The target is an SH3 domain-containing protein from Streptomyces.

Target sequence: MKIRRALATAAATAALAGGLTAAPATADTNAAAVTCNGWGTHTDVDDWDEVRWDIPRAYIRSGPYAECSSEYTLGSAALVDISCYVVNDYGRKWTYVVYHTQGYIFHGWVYDVNLTYGGSRRAC

Starting antibody Fv, with heavy and light chains each numbered sequentially: VH: QVQLVQSGAEVKKPGASVKVSCKASGYLYGDAQFHWVRQAPGQGLEWMGRISYYRGRTKYAPRLQDRVTMTRDTSTSTVYMELSSLRSEDTAVYYCARDENAIIKYWGQGTTVTVSS VL: DVVMTQSPLSLPVTLGQPASISCKSSQSLVDDEGESQLNWFQQRPGQSPRRLIYEASKRDSGVPDRFSGSGSGTDFTLKISRVEAEDVGVYYCMQDLYDPNTFGQGTRLEIK

Computed backbone of the complex, before any changes:
């Protein structure tokens, strides 16, 4: 279930990184049975990224696939703290992000193509 | 509690510019976005654009992109919309609005801008 | 731009009777979650808009349960099960899946 009423409590400060530049993309949806859990929780953040400003939103998901449920919907240009990435079974890179709101912390996977600087460069 | 308080009504001549302010109270998170929406007398709502609060990135409606500028001042929790080269058809109530989770929810009280000779 | 078309544009209704407003988009509003990014706003006379429904069918907090939204993809409906005097105003659908965000023309609800 999407959570759309929470507000971020954190602001990231970080140097801009030259990340991947790609057209807005949707996550790969062609697998009928993906594993959304078992990828670990990675709240040890060491950098930040931004949802691309040329798309209206991106999703923090429970696993690194489009089929996995959304934990939070980020608006364009949203700032996120980032930890590490995985490559899913389709070869797609997803970054674990942490997003602070008032009273809540959302964390999970964001498809790297939707991040301005291409997501984390540290493998989980 | 989120509140948006806009600057007062303005009367302008054609060809002038207007700059409307919108001061936000309540907590502003890293994903905060503000929108500007106007409503001409007796007409519907027209989306003018949006600005990401902390990054200052903007998207403008194509009909207005050559005349509208949106900015913000993070030290005063205020966003601004400036519309240049005013015409009589720009007479409208101008609303600022803020999202909740990427969807417009909170609205300012509106600012009436009247453009007349 | 995504065109949002509402019908009817004027909706006179008797107190206590149901009301129904249609909204159609020129292209699908379904997002990656399978949710339709279609919102409904109410604007009472002299007031700022107020969000009623988000994501086609989700009622905002504090909105009476006589308001309901339904539909997906391109065809959406706002229903009021029993119209009250306070429901007078203009109702707008709005899509926010694409930039520019776009509104329907509005439906004016009046008590006859």
């Amino acid at each position: 279930m999407k959570i759309r009423r929470a507000l971020a409590t954190a602001a990231a400060t970080a140097a801009l990184a030259g990340g991947l530049t790609a057209a807005p993309a949707t996550a790969d949806t062609n697998a009928a049975a993906v594993t959304c859990n078992g990828w670990g929780t990675h709240t040890d953040v060491d950098d930040w990224d931004e949802v691309r400003w040329d798309i209206p939103r991106a999703y923090i998901r429970s696993g690194p696939y489009a089929e996995c449920s959304s934990e939070y919907t980020l608006g364009s240009a949203a700032l996120v703290d980032i930890s590490c990435y995985v490559v899913n079974d389709y070869g797609r890179k997803w970054t674990y992000v942490v997003y602070h709101t008032q009273g809540y912390i959302f964390h999970g996977w964001v498809y790297d193509v939707n991040l301005t600087y291409g997501g984390s460069r540290r493998a989980c | 509690q989120v509140q948006l308080v806009q600057s007062g009504a303005e009367v302008k001549k054609p060809g002038a510019s207007v700059k409307v302010s919108c001061k936000a109270s309540g907590y502003l998170y890293g994903d905060a976005q503000f929108h500007w929406v106007r409503q001409a007398p007796g007409q519907g709502l027209e989306w003018m654009g949006r600005i990401s609060y902390y990054r200052g990135r903007t998207k403008y409606a194509p009909r207005l992109q050559d005349r509208v500028t949106m900015t913000r001042d993070t030290s005063t929790s205020t966003v601004y919309m400036e519309l240049s080269s005013l015409r009589s058809e720009d007479t409208a109530v101008y609303y600022c609005a803020r999202d909740e989770n990427a969807i417009i929810k909170y609205w300012g009280q509106g600012t009436t801008v009247t453009v007349s000779s | 731009d995504v065109v949002m078309t509402q019908s009817p544009l004027s909706l006179p209704v008797t107190l206590g009777q149901p009301a129904s407003i249609s909204c159609k988009s020129s292209q699908s509003l379904v997002d990656d979650e399978g949710e339709s990014q279609l919102n409904w706003f109410q604007q009472r006379p002299g007031q700022s808009p107020r969000r009623l429904i988000y994501e086609a069918s989700k009622r905002d907090s504090g909105v009476p349960d006589r308001f309901s939204g339904s539909g997906s993809g391109t065809d959406f409906t706002l229903k009021i099960s029993r119209v009250e005097a306070e429901d007078v105003g203009v109702y707008y659908c709005m899509q926010d899946l694409y930039d520019p965000n776009t509104f329907g023309q509005g439906t004016r609800l009046e008590i006859k």

All structures and effects on binding described here are computed estimates, and none has been tested by experiment.

## Mutant 1: heavy Tyr54Ile

Problem: Does predicted binding rise after heavy Tyr54Ile in CDR-H2?

Solution: No, it stays flat. Tyrosine only grazes target Leu79, and isoleucine does the same. The aromatic ring seems to offer no advantage at so marginal a contact, and the starting design remains the parent sequence.

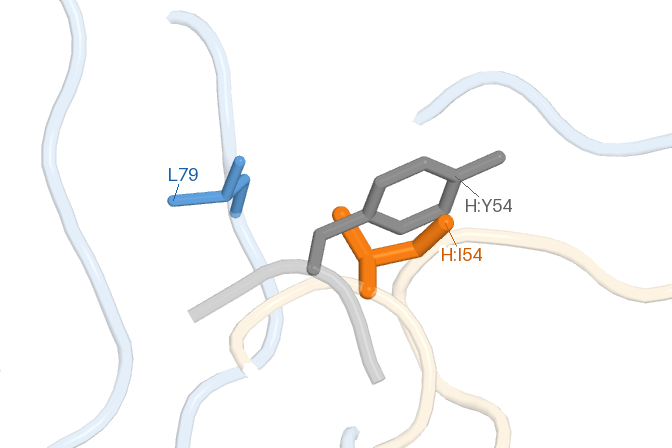
Heavy Tyr54Ile beside target Leu79, with the old side chain in gray, the new one in orange and the target in blue. Only one of the repeated predictions is pictured each time, with dashes for its possible hydrogen bonds; the text follows the consensus of the predictions, so the two can differ.

## Mutant 2: heavy Arg57Leu

Problem: Is heavy Arg57Leu, in CDR-H2, predicted to be a stronger binder than the parent sequence or a weaker one?

Solution: A stronger binder. Arginine forms a salt bridge with target Glu50 and lies against Trp53 and Ala77, while leucine keeps only the Trp53 contact. A compact nonpolar side chain may suit that indole ring better than a long charged one.

The pose also shifts, so the gain may be partly indirect. Among other changes, heavy Arg55 gains a hydrogen bond to the backbone of target Ala77, and light Glu55 loses its salt bridge with target Lys2. The edit is carried forward.

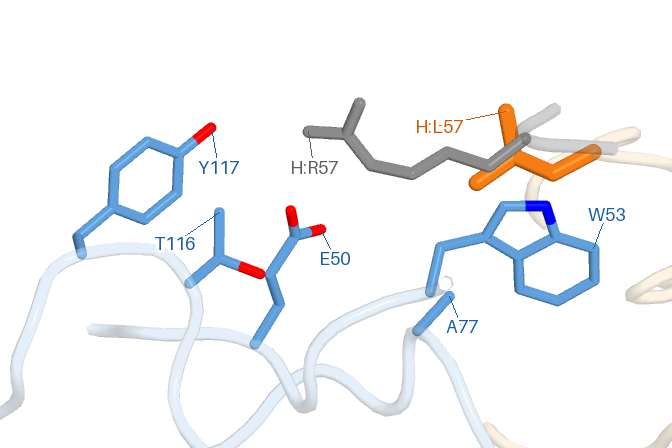
Heavy Arg57Leu with target Glu50, Trp53 and Ala77.

## Mutant 3: light Asp31Val

Problem: Can you tell whether light Asp31Val, in CDR-L1, improves or worsens predicted binding?

Solution: It worsens it greatly. Aspartate rests against target Tyr59 and hydrogen-bonds to it. Valine's branched, nonpolar side chain cannot make that bond, which may be part of the cost, but the mutant has no reliable modelled pose in which to check. The parent sequence keeps aspartate.

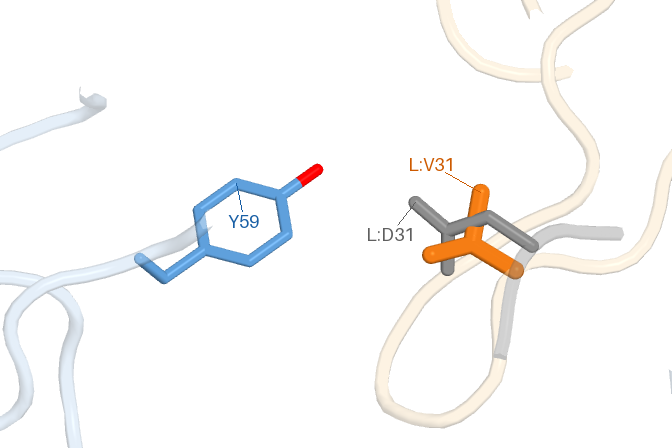
Light Asp31Val next to target Tyr59.

## Mutant 4: heavy Ala102Trp

Problem: Is binding expected to rise after heavy Ala102Trp in CDR-H3?

Solution: No, it falls sharply. Alanine sits against target Arg57 and hydrogen-bonds to it through its own backbone. With tryptophan, the antibody cannot be placed on the target with confidence. A loop that approaches this closely probably has no room for an indole ring, and alanine stays.

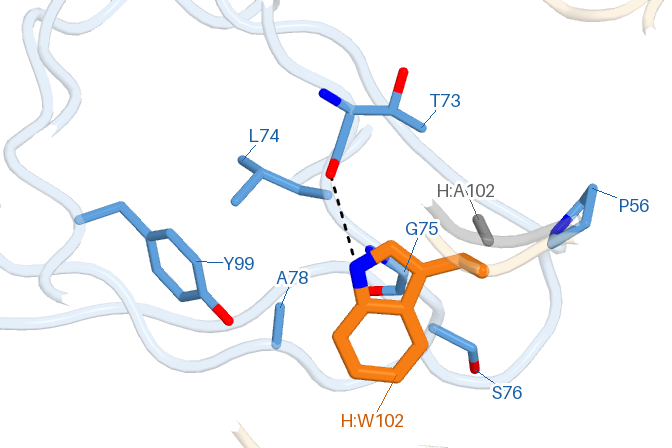
Heavy Ala102Trp among target Pro56, Thr73, Leu74, Gly75 and Ser76.

## Mutant 5: heavy Gln33Leu

Problem: Which better describes heavy Gln33Leu in CDR-H1: a stronger predicted binder than the parent sequence, or a weaker one?

Solution: Neither; the two are about equivalent. Glutamine hydrogen-bonds to the backbone of target Ser76, whereas leucine nestles against Trp53, Gly75 and Ser76. Elsewhere, heavy Asp31 and Arg55 lose hydrogen bonds, heavy Asn101 gains one to target Tyr72, and heavy Tyr54 settles onto target Leu79. The gains and losses appear to cancel, and the edit is not kept.

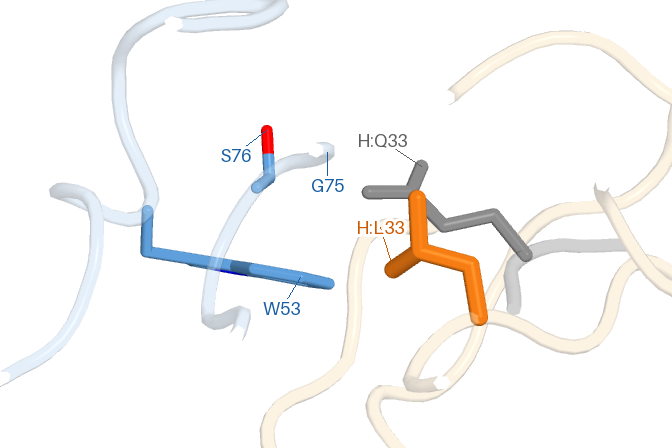
Heavy Gln33Leu with target Trp53, Gly75 and Ser76.

## Mutant 6: heavy Gly30Lys

Problem: Does heavy Gly30Lys, in CDR-H1, improve or worsen modelled binding?

Solution: It improves it. Glycine offers only a backbone hydrogen bond to target Tyr99. Lysine lies along target Tyr99 and Thr101 and hydrogen-bonds to the backbone of His100, so the likely benefit is a side chain that reaches surface glycine cannot. Heavy Tyr29, heavy Ile103 and light Asp32 also pick up contacts, with target Gln102, Arg57 and Tyr111 respectively. The edit joins the parent sequence.

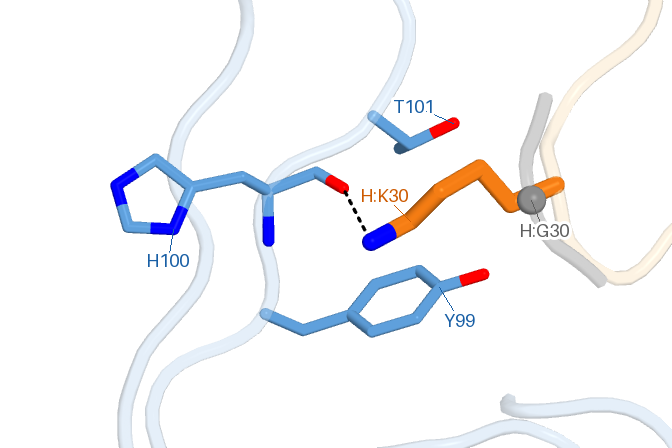
Heavy Gly30Lys alongside target Tyr99, His100 and Thr101.

## Mutant 7: heavy Asp31Met

Problem: Does computed binding rise after heavy Asp31Met in CDR-H1?

Solution: No, it drops steeply. Aspartate fits against target Gly75, Ala78 and Tyr99, with hydrogen bonds to Tyr72, Tyr99 and the backbone of Gly75. A short carboxylate is well suited to this cluster of donors, and the longer, largely nonpolar methionine presumably cannot satisfy them. The mutant's pose is too uncertain to confirm this, and aspartate is retained.

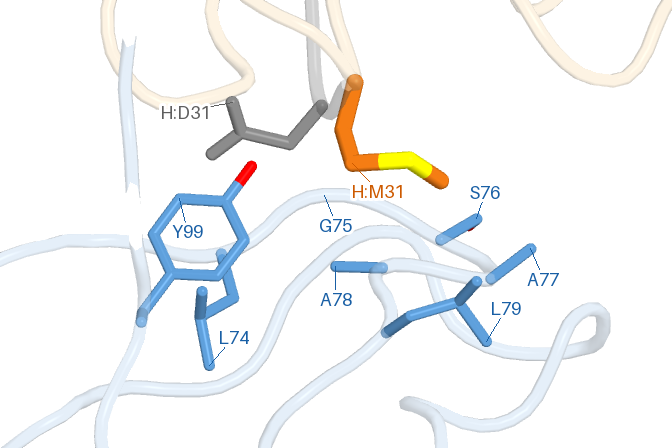
Heavy Asp31Met with target Gly75, Ala78, Tyr99 and nearby residues.

## Mutant 8: heavy Leu57Arg

Problem: With heavy Lys30 now in place, should we expect a stronger or a weaker binder from heavy Leu57Arg in CDR-H2?

Solution: A weaker one is predicted. Arginine touches target Trp53, as leucine does, and restores the salt bridge with Glu50. That added bridge may be worth less than the cost of pulling water away from two charges and fixing a flexible side chain in place. Leucine is preferred in both backgrounds and stays.

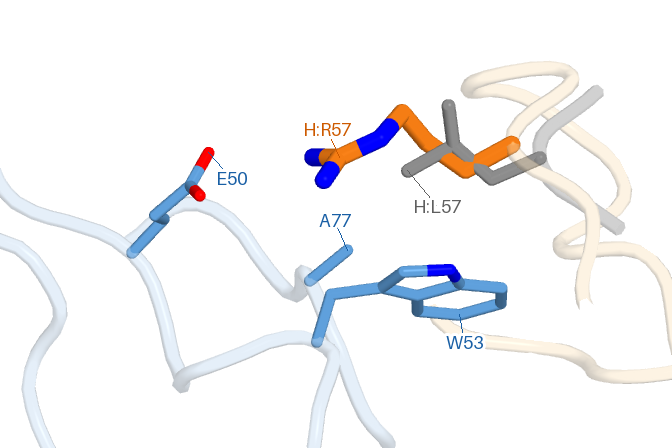
Heavy Leu57Arg near target Glu50, Trp53 and Ala77.

## Mutant 9: heavy Lys30Arg

Problem: Can you tell whether heavy Lys30Arg, in CDR-H1, helps or hurts predicted binding?

Solution: Neither; it looks neutral. Although the pose shifts, arginine repeats lysine's contacts with target Tyr99, Thr101 and the His100 backbone, and adds a hydrogen bond from its own backbone to Thr101. The two long, basic side chains seem to do the same job, and lysine remains.

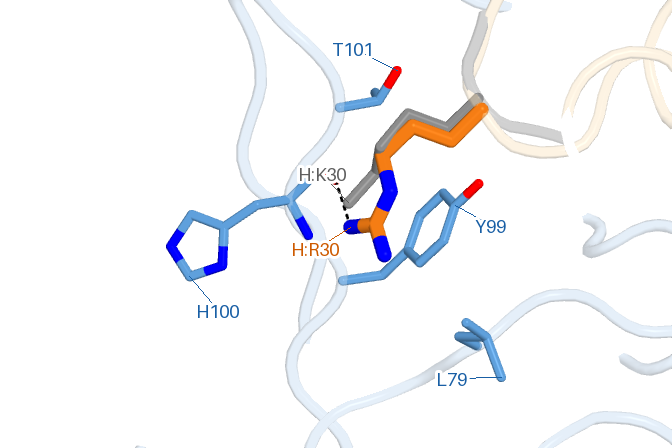
Heavy Lys30Arg with target Tyr99, His100 and Thr101, the old binder overlaid on the new pose.

## Mutant 10: heavy Ser52Gln

Problem: Does predicted binding go up after heavy Ser52Gln in CDR-H2?

Solution: Yes, it rises. Serine and glutamine both touch target Trp53, and the only change elsewhere is that heavy Tyr29 loses contact with target Gln102. Glutamine may fit the space beside the ring better while staying polar, but the contacts do not explain the gain. The edit enters the parent sequence.

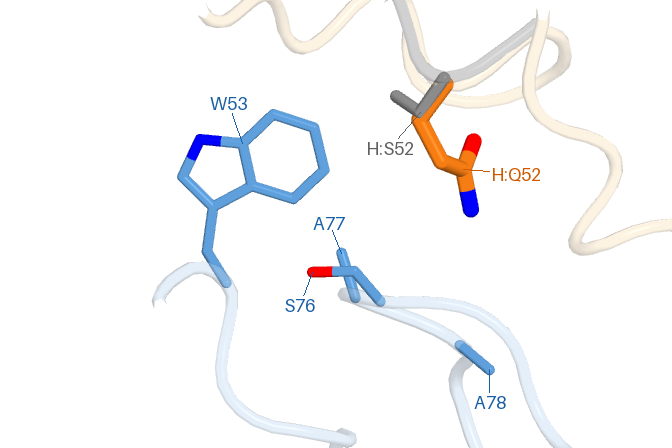
Heavy Ser52Gln with target Trp53, Ser76, Ala77 and Ala78.

## Mutant 11: light Asp32Pro

Problem: Is light Asp32Pro, in CDR-L1, modelled as a stronger or a weaker binder than the parent sequence?

Solution: Neither; it comes out about equal. Both residues lean on target Tyr111. Proline gives up aspartate's hydrogen bond to target Asn114 and gains a nonpolar contact with Val113, apparently an even trade. The parent sequence is unchanged.

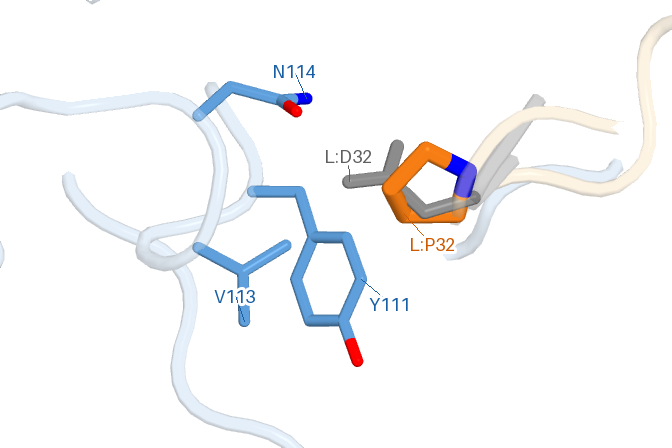
Light Asp32Pro beside target Tyr111, Val113 and Asn114.

## Mutant 12: heavy Lys30Asp

Problem: Does the CDR-H1 charge reversal heavy Lys30Asp improve or worsen predicted binding?

Solution: Neither; there is little difference. Aspartate loses lysine's hydrogen bond to the backbone of target His100, but stays against Thr101 and forms side-chain hydrogen bonds to Thr101 and Gln102. Since lysine, arginine and aspartate fare alike, engaging the surface around target Thr101 probably matters more than the sign of the charge. Lysine is kept.

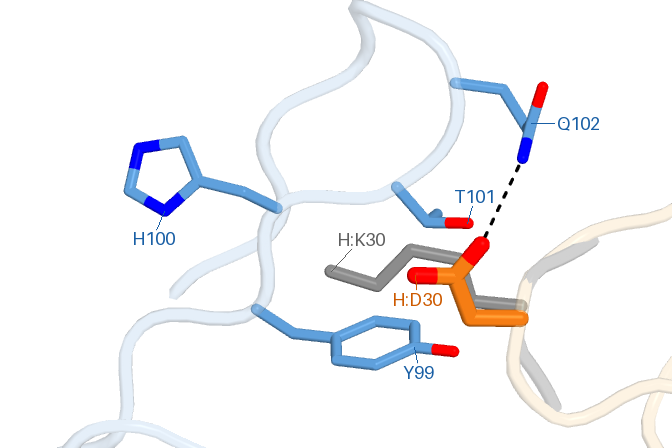
Heavy Lys30Asp with target His100, Thr101 and Gln102, the old binder overlaid on the new pose.

## Mutant 13: heavy Arg55Tyr

Problem: Is binding predicted to rise after heavy Arg55Tyr in CDR-H2?

Solution: No, it falls a long way. Arginine forms a salt bridge with target Glu50, hydrogen-bonds to the Ala77 backbone and lies against Leu79. Tyrosine keeps only the Leu79 contact. Heavy Arg50 also lets go of target Trp53, and heavy Gln33 loses its bond to the backbone of target Ser76. The charged tip of heavy Arg55 may therefore steady this whole patch in a way a neutral ring cannot. The edit is dropped.

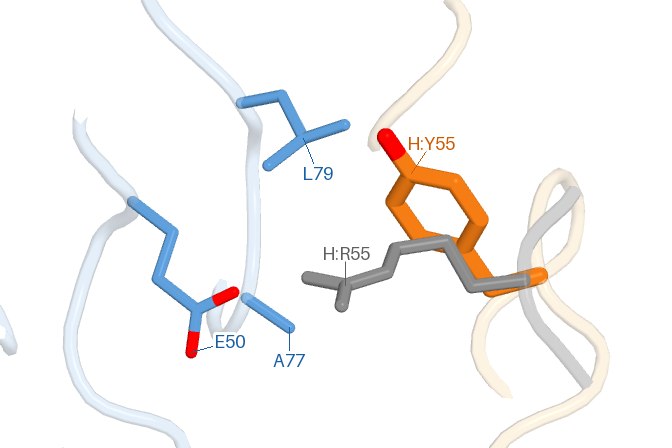
Heavy Arg55Tyr with target Glu50, Ala77 and Leu79.

## Mutant 14: heavy Lys105Ala

Problem: Does heavy Lys105Ala, in CDR-H3, give a stronger or a weaker predicted binder?

Solution: Neither; it roughly matches the parent sequence. The pose shifts, but neither lysine nor alanine makes a lasting contact with the target, which probably explains the tolerance. The edit is not carried forward.

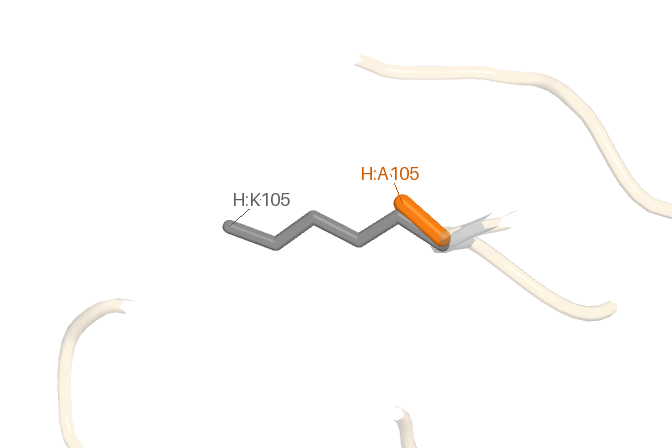
Heavy Lys105Ala with the old binder overlaid on the new pose and no target residue close enough to draw.

## Mutant 15: heavy Gln52Met

Problem: Can you tell whether heavy Gln52Met, in CDR-H2, improves or worsens computed binding?

Solution: It worsens it. Methionine keeps the contact with target Trp53 and adds one with Ala77, while light Asp31 and Glu33 engage target Tyr59. However, heavy Gln33 and Arg50 lose their hydrogen bonds to the backbones of target Ser76 and Trp53, and heavy Lys30 no longer rests on target Thr101. The nonpolar side chain may unsettle polar neighbors that glutamine accommodates. Glutamine stays.

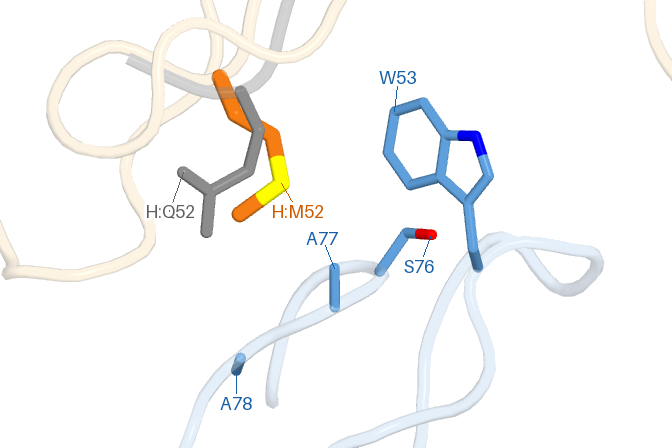
Heavy Gln52Met among target Trp53, Ser76, Ala77 and Ala78.

## The best design and what the predictions favor

The best design combines heavy Gly30Lys, Ser52Gln and Arg57Leu, and is predicted to bind far better than the start, with a confidently modelled interface.

Final sequence: VH: QVQLVQSGAEVKKPGASVKVSCKASGYLYKDAQFHWVRQAPGQGLEWMGRIQYYRGLTKYAPRLQDRVTMTRDTSTSTVYMELSSLRSEDTAVYYCARDENAIIKYWGQGTTVTVSS VL: DVVMTQSPLSLPVTLGQPASISCKSSQSLVDDEGESQLNWFQQRPGQSPRRLIYEASKRDSGVPDRFSGSGSGTDFTLKISRVEAEDVGVYYCMQDLYDPNTFGQGTRLEIK

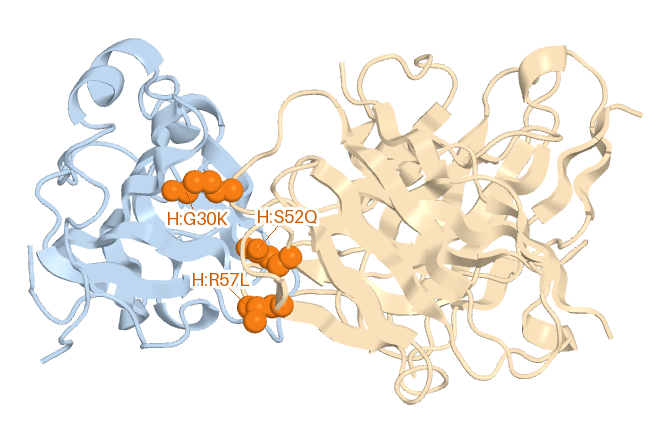
The whole final complex, with the target in pale blue, the binder in pale orange and side chains that differ from the start as orange spheres.

The predictions favor three heavy-chain anchors. Heavy 31 wants an aspartate to accept hydrogen bonds from target Tyr72, Tyr99 and the Gly75 backbone. Heavy 55 wants an arginine to link target Glu50 with the Ala77 backbone. Heavy 102 wants a small residue that lets its backbone reach target Arg57, which also pairs with light Asp96.

Around target Trp53, the preferred combination is a nonpolar leucine at heavy 57 and a polar glutamine at heavy 52. Heavy 30 benefits from a side chain that reaches target Thr101, and either charge will do. Light 31 favors aspartate over valine, even though its hydrogen bond to target Tyr59 is absent from the final model. The edits tried at heavy 33, 54 and 105 and at light 32 make little difference.

The predictions argue against replacing the aspartate at position 31 of either chain with a hydrophobic residue, adding bulk at heavy 102, or placing tyrosine at heavy 55. They also disfavor methionine at heavy 52 and arginine at heavy 57, despite the extra contact each of those offers.